# Fitting a minibinder to a DUF4926 protein

A phenylalanine on a strand of the target lies against four side chains of the starting minibinder. The target is a DUF4926 domain-containing protein from Prochlorothrix hollandica, and the binder has 63 residues. All structures and outcomes here are computed, and none is measured.

Target sequence: MTYTTTLATTLQLFDLVVLNQDFPIDHLRRGEIGTVVEVFDQNSDRPAYEVEFIDDEGQPLALVTLTLDQLLPLTPTQYHRIQRIIQDLKALYAELDHTYPGNPTMVGIKTLERIETNPSLKQRITKAGKEAGLAAIEAALDHPAVTITMAGIKGFVEG

Starting binder: PPTLYLTKEEIDDLIASGEYVLLHRTRAGYIVVFDPEKDYTYAFEKDPDGPPDVPRTIPVEQR

Predicted structure:
Amino acid sequence: MTYTTTLATTLQLFDLVVLNQDFPIDHLRRGEIGTVVEVFDQNSDRPAYEVEFIDDEGQPLALVTLTLDQLLPLTPTQYHRIQRIIQDLKALYAELDHTYPGNPTMVGIKTLERIETNPSLKQRITKAGKEAGLAAIEAALDHPAVTITMAGIKGFVEG
Amino acid sequence: PPTLYLTKEEIDDLIASGEYVLLHRTRAGYIVVFDPEKDYTYAFEKDPDGPPDVPRTIPVEQR
Repeated sequence: MTYTTTLATTLQLFDLVVLNQDFPIDHLRRGEIGTVVEVFDQNSDRPAYEVEFIDDEGQPLALVTLTLDQLLPLTPTQYHRIQRIIQDLKALYAELDHTYPGNPTMVGIKTLERIETNPSLKQRITKAGKEAGLAAIEAALDHPAVTITMAGIKGFVEG
Repeated sequence: PPTLYLTKEEIDDLIASGEYVLLHRTRAGYIVVFDPEKDYTYAFEKDPDGPPDVPRTIPVEQR
């Protein structure tokens, strides 16, 4: 479907956002999730947003001033869906690490097989991918199988 | 969203039970949560003019 929408998108206080590029100096990666905690120049052509990022444990990671072209907005429903997917994938990794110790290639392959045989999980991942959620999922997974897993997921989301 | 009259302890209990999804605890002290059943986002801040254990609910645009 090819509809063109030319609405100026703005963010507001407490909006959730996903970083769309790396900021190595701040130790931030594409896919990091943050919250708008202040809006600057909201009446200008290019408002600036102060965004607070947290780590996996909820601790403050960075506070960075950004513009909309560096961010992707995320609804709380999308956030909740992404977090549940992350939990499901972490649980699969923990199980498959037990079955295939020291073999992240096999863990990645078997994770993809488990997604393919679970239509509910596959549908949720596909929906998150169409909502720009894949970078956030990838950034949250700290496992050597992530590269294989994400390559497979991107394949079926794009196909 | 409706204004809520919850204590800080009640908010923390709802987060711990999973009824609220904690979105962010800001460095400035706001608590931002999502109620997935009602599809509402709430932000809470300390109310200097109100009871010390009942945070003020801040309107957050739903979307």

That phenylalanine is the target's Phe14, met by the binder's Tyr30, Val32, Ala43 and Ile58. The site also includes a polar patch at Thr35 and Glu52 and a helical stretch from Pro76 to His80. Each trial makes substitutions in the incumbent, the best binder so far, and is compared with it.

## Trial 1: Y30I

Q: Binder Tyr30 rests on target Phe14. What does Y30I do?

A: Predicted binding is stronger, and this becomes the incumbent. Ile30 keeps the contact, while binder Val21 gains target Tyr79 and binder Arg63 gains target Asp15. A smaller hydrophobic group may let the binder settle closer.

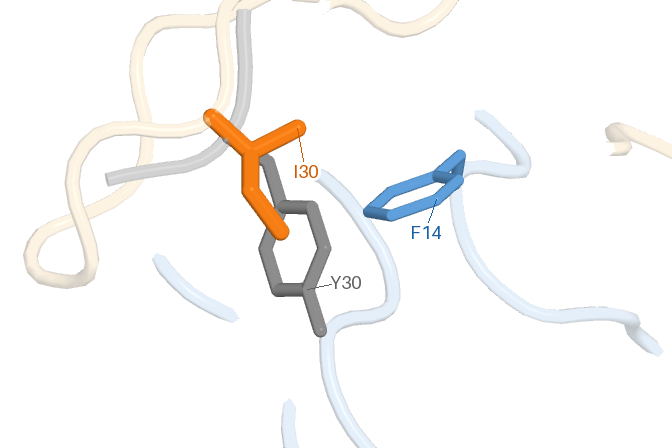
Y30I beside target Phe14, with the old side chain gray, the new one orange and target residues blue. Here and below, any dashes link polar atoms that lie close in one sampled model; some don't hold up in repeat predictions, and the text doesn't count them.

## Trial 2: R27E

Q: Binder Arg27 touches target Glu52 and Pro60, and its backbone hydrogen-bonds to Glu52. How does R27E fare?

A: The predicted effect is strongly negative. Glu27 still touches Pro60 but loses the hydrogen bond and brings a like charge near Glu52. Repulsion may dislodge the loop in this background.

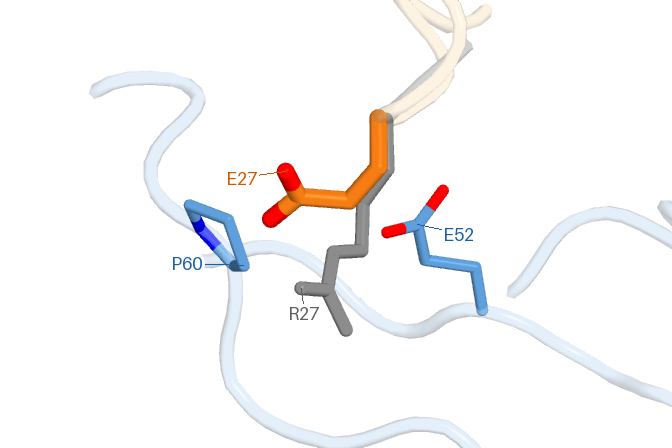
R27E with target Glu52 and Pro60.

## Trial 3: H24N/R27L

Q: Binder His24 hydrogen-bonds to target Thr35 and Glu52 and lies against Ile54, while binder Arg27 meets Glu52 and Pro60. What follows from H24N/R27L?

A: Predicted binding is far weaker, with no reliable pose. Asparagine may be too short to replace the histidine's bonds, but the two substitutions cannot be judged separately.

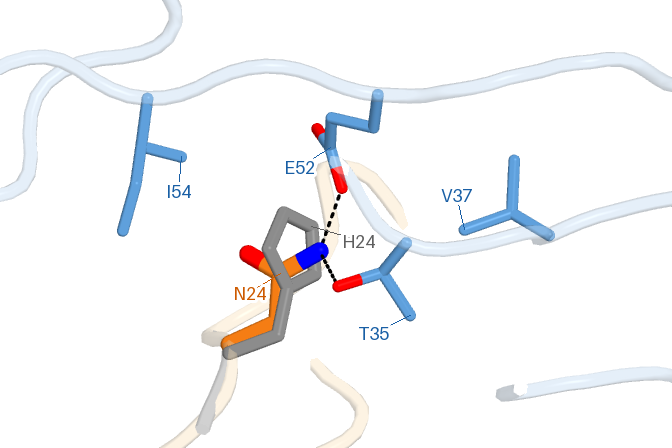
H24N with target Thr35, Val37, Glu52 and Ile54.

## Trial 4: I30W

Q: Binder Ile30 sits against target Phe14. What about I30W?

A: It is expected to reduce affinity sharply, and the binder's placement becomes uncertain. With isoleucine ahead of both tyrosine and tryptophan, space here seems limited.

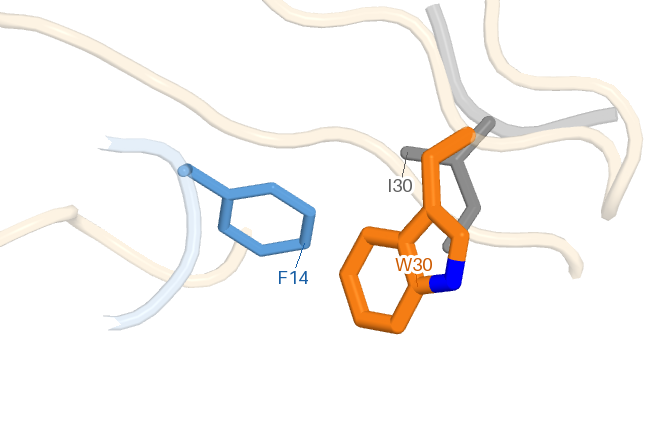
I30W beside target Phe14.

## Trial 5: A43Q

Q: Binder Ala43 also touches target Phe14. What happens with A43Q?

A: The change is predicted to be highly deleterious. No dependable pose emerges, perhaps because a long polar side chain crowds a spot suited to a methyl group.

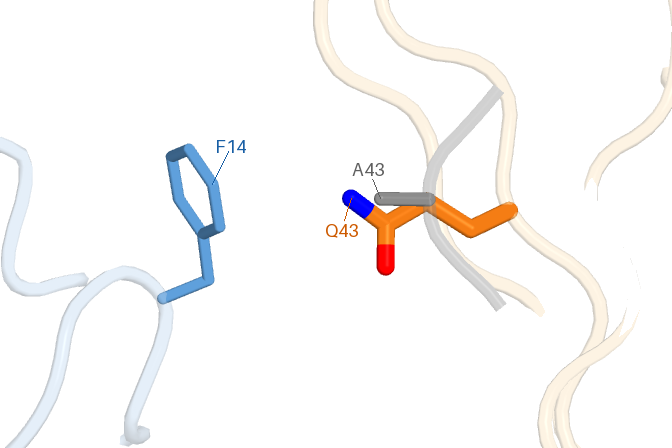
A43Q beside target Phe14.

## Trial 6: F34V/R63N

Q: Binder Phe34 covers target Pro76 and Thr77, and binder Arg63 forms a salt bridge with target Asp15. How does F34V/R63N compare?

A: Predicted binding is much weaker, and the pose is unresolved. An aromatic ring and a positive charge disappear together, so either loss could matter.

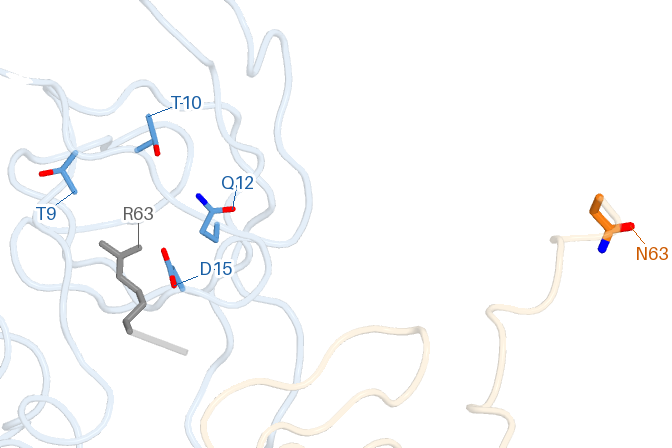
R63N, laid onto the earlier design's pose, with target Thr9, Thr10, Gln12 and Asp15.

## Trial 7: L23N

Q: Binder Leu23 nestles among target Leu16, Pro76 and Tyr79. What is the effect of L23N?

A: The predicted effect is heavily negative, leaving no convincing complex. An amide would probably give up water here without finding good hydrogen-bond partners.

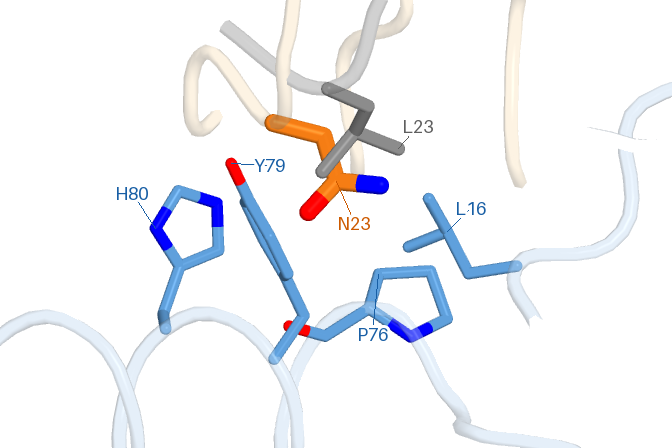
L23N with target Leu16, Pro76, Tyr79 and His80.

## Trial 8: V21R

Q: Binder Val21 contacts target Tyr79 and His80. What does V21R bring?

A: It is expected to reduce affinity greatly. Arg21 keeps only His80, and binder residues 27, 34 and 63 lose packing against target Glu52, Thr77 and Asp15, respectively. The long side chain may shift the whole binder.

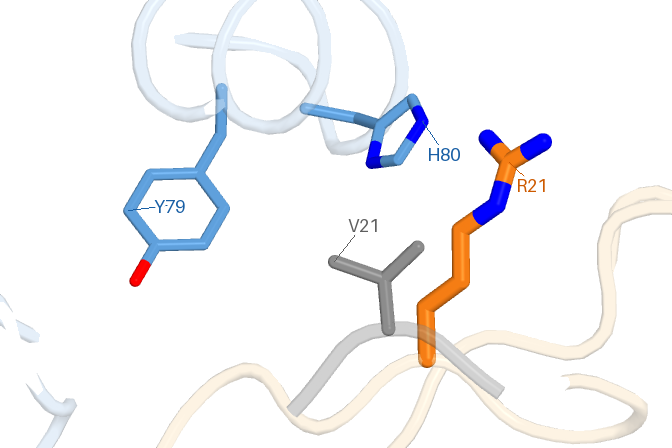
V21R with target Tyr79 and His80.

## Trial 9: F34L/D39E

Q: Binder Phe34 lies on target Pro76 and Thr77, and binder Asp39 just grazes Thr77. Where does F34L/D39E lead?

A: Predicted binding is far weaker, without a trustworthy pose. Losing the ring is a plausible cause, though D39E may contribute.

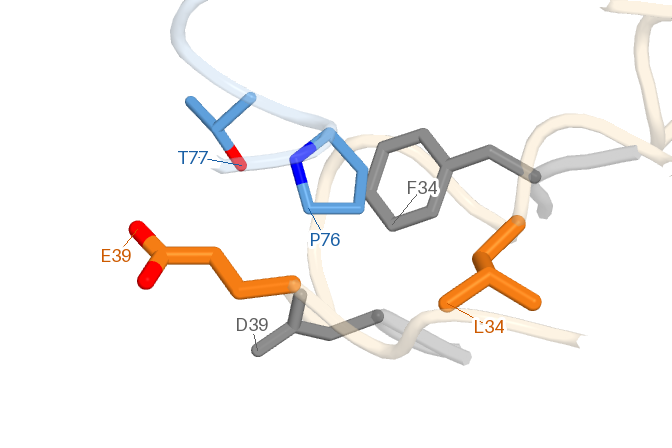
F34L/D39E with target Pro76 and Thr77.

## Trial 10: R25F

Q: Binder Arg25 only brushes target Glu52 and Ile54. How does R25F do?

A: It is predicted to be deleterious. Phe25 is equally peripheral, and binder Ile58 loses target Phe14. The local contacts do not explain the result.

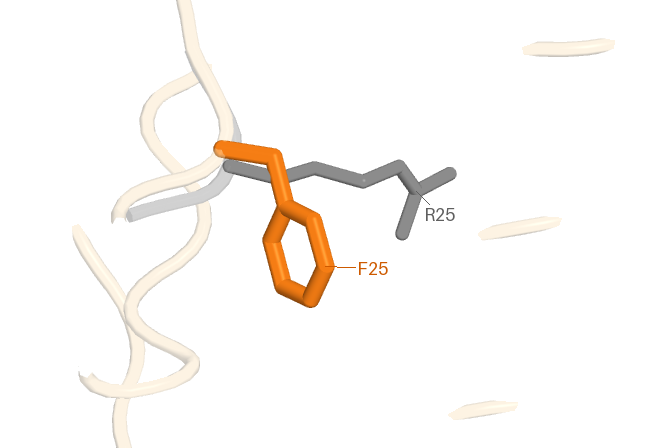
R25F, with no target residue close enough to draw.

## Trial 11: R27T

Q: Binder Arg27 leans on target Glu52 and Pro60, with a backbone hydrogen bond to Glu52. What comes of R27T?

A: The predicted effect is negative. Yet Thr27 keeps those contacts and adds another hydrogen bond to Glu52. Arginine's positive charge may be worth more beside this acid.

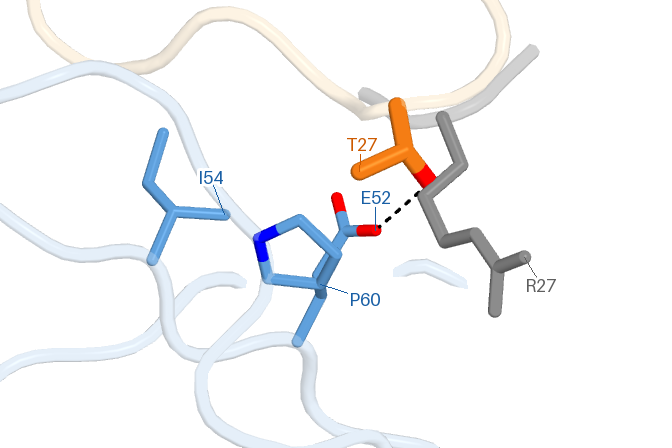
R27T with target Glu52, Ile54 and Pro60.

## Trial 12: F34V

Q: Binder Phe34 spans target Pro76 and Thr77. What does F34V do alone?

A: Predicted binding is much weaker, and no pose is secure. This substitution is therefore enough to account for trial 6, leaving R63N unjudged. Valine probably cannot cover the same surface.

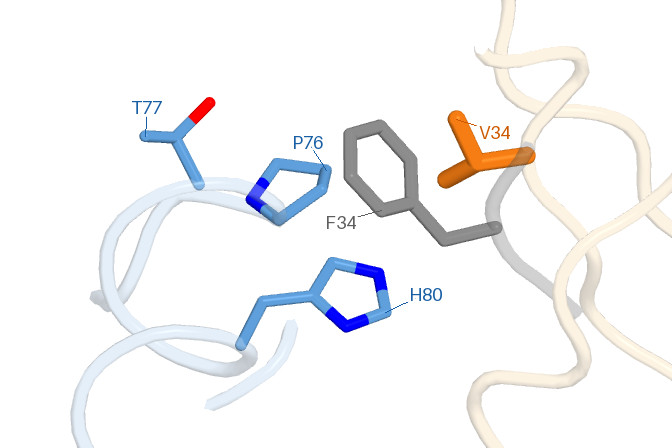
F34V with target Pro76, Thr77 and His80.

## Trial 13: R25N/T41I

Q: Binder Arg25 skims target Glu52 and Ile54, and binder Thr41 skims target Pro76. What about R25N/T41I?

A: The pair is expected to reduce affinity. Asn25 stays marginal, Ile41 settles on Pro76, and binder Glu61 gains a backbone hydrogen bond to target Gln12. However, binder residues 27, 34 and 63 lose the same packing as in trial 8, which may outweigh those gains. Neither substitution is isolated.

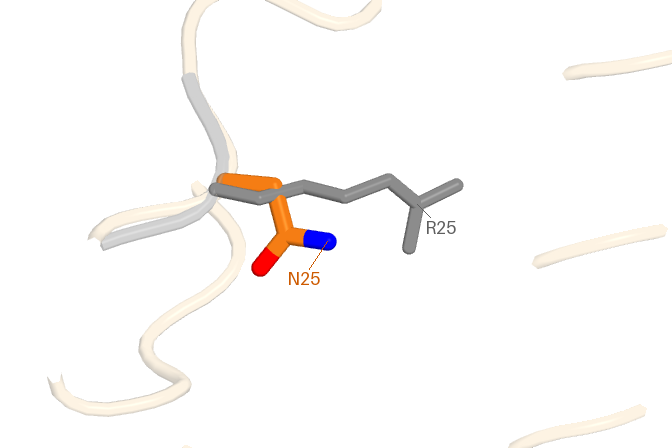
R25N, with no target residue near enough to show.

## Trial 14: R27E/V32L

Q: Binder Arg27 meets target Glu52 and Pro60, and binder Val32 touches target Phe14. How does R27E/V32L fare?

A: The combination is predicted to be beneficial and becomes the incumbent. Leu32 stays on Phe14. Glu27 retains Pro60 and the backbone hydrogen bond despite its like charge near Glu52, while binder Arg63 loses packing on target Asp15.

Only V32L separates this design from trial 2, so it earns the credit in this background. Leucine may fit Phe14 more snugly, steadying the interface enough to tolerate the repulsion.

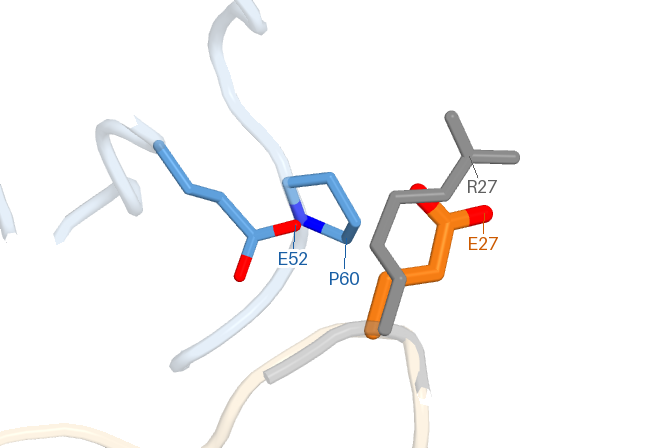
R27E with target Glu52 and Pro60.

## Trial 15: E9K

Q: Binder Glu9 sits in a helix and has no steady target contact. What does E9K do?

A: It is expected to enhance affinity and is carried forward. Lys9 has no steady contact either, so direct interactions offer no explanation. A more favorable overall charge is one possibility.

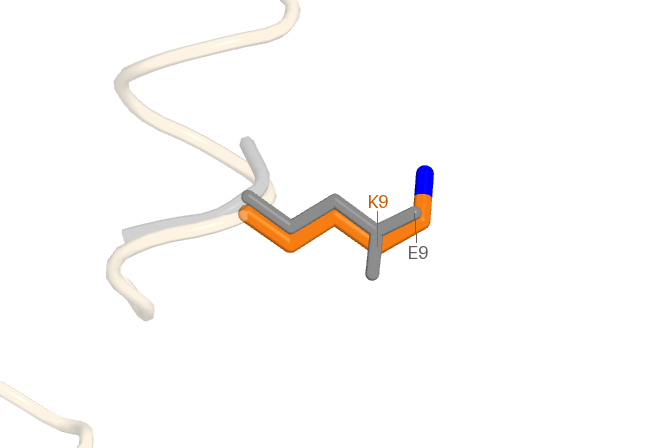
E9K, with no target residue close enough to draw.

## Trial 16: R25D

Q: Binder Arg25 now grazes target Glu52 and Gly58. What follows from R25D?

A: The predicted effect is strongly negative. Asp25 hardly reaches Glu52 and Ile54, and binder Glu27 loses target Pro60. Every design lacking Arg25 falls behind, suggesting that its charge helps near Glu52 and that another acid compounds the loss.

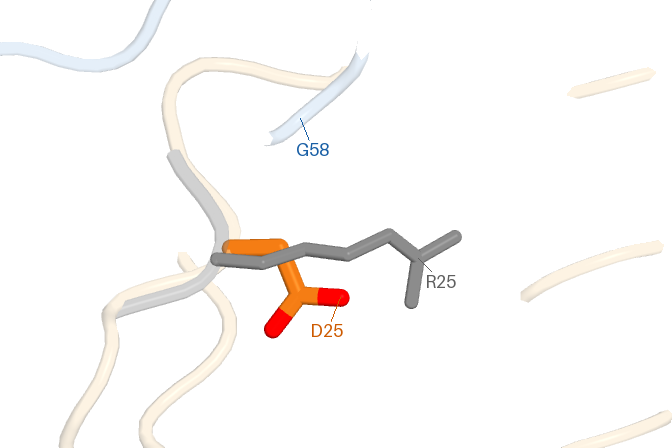
R25D with target Gly58.

## Trial 17: F34I

Q: Binder Phe34 still rests on target Pro76 and Thr77. How does F34I compare?

A: Predicted binding is far weaker, with no settled pose. Hydrophobicity alone seems insufficient here, and the broad, flat ring may be what counts.

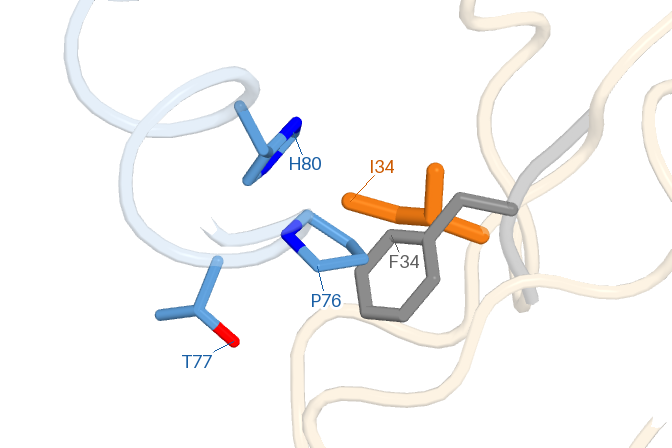
F34I with target Pro76, Thr77 and His80.

## What this target wants

The best design comes from trial 15 and carries E9K/R27E/Y30I/V32L. Its predicted binding is far stronger than the starting binder's, and its interface is modelled with confidence.

Final binder: PPTLYLTKKEIDDLIASGEYVLLHRTEAGIILVFDPEKDYTYAFEKDPDGPPDVPRTIPVEQR

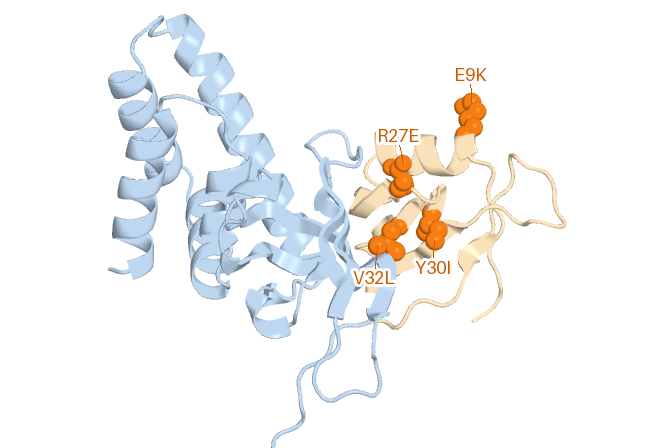
The final complex, with the target pale blue, the binder pale orange and side chains that differ from the start as orange spheres.

Around target Phe14, the predictions favor aliphatic side chains: binder Ile30, Leu32 and a small Ala43, supported by Ile58 and Val60. Toward the target's helical stretch, they favor binder Val21 on Tyr79 and His80, Leu23 against Leu16, Pro76 and Tyr79, and aromatic Phe34 over Pro76 and Thr77.

Binder His24 supplies hydrogen bonds to target Thr35 and Glu52, and binder Arg63 a salt bridge to target Asp15, though neither is tested alone. The predictions also favor positive charge at binder positions 9 and 25. Binder Glu27 is tolerated alongside Leu32, with no evidence that it helps.

On the binder, they argue against large rings at 30, polar or charged replacements at 21, 23 and 43, an acid at 25, and giving up the ring at 34.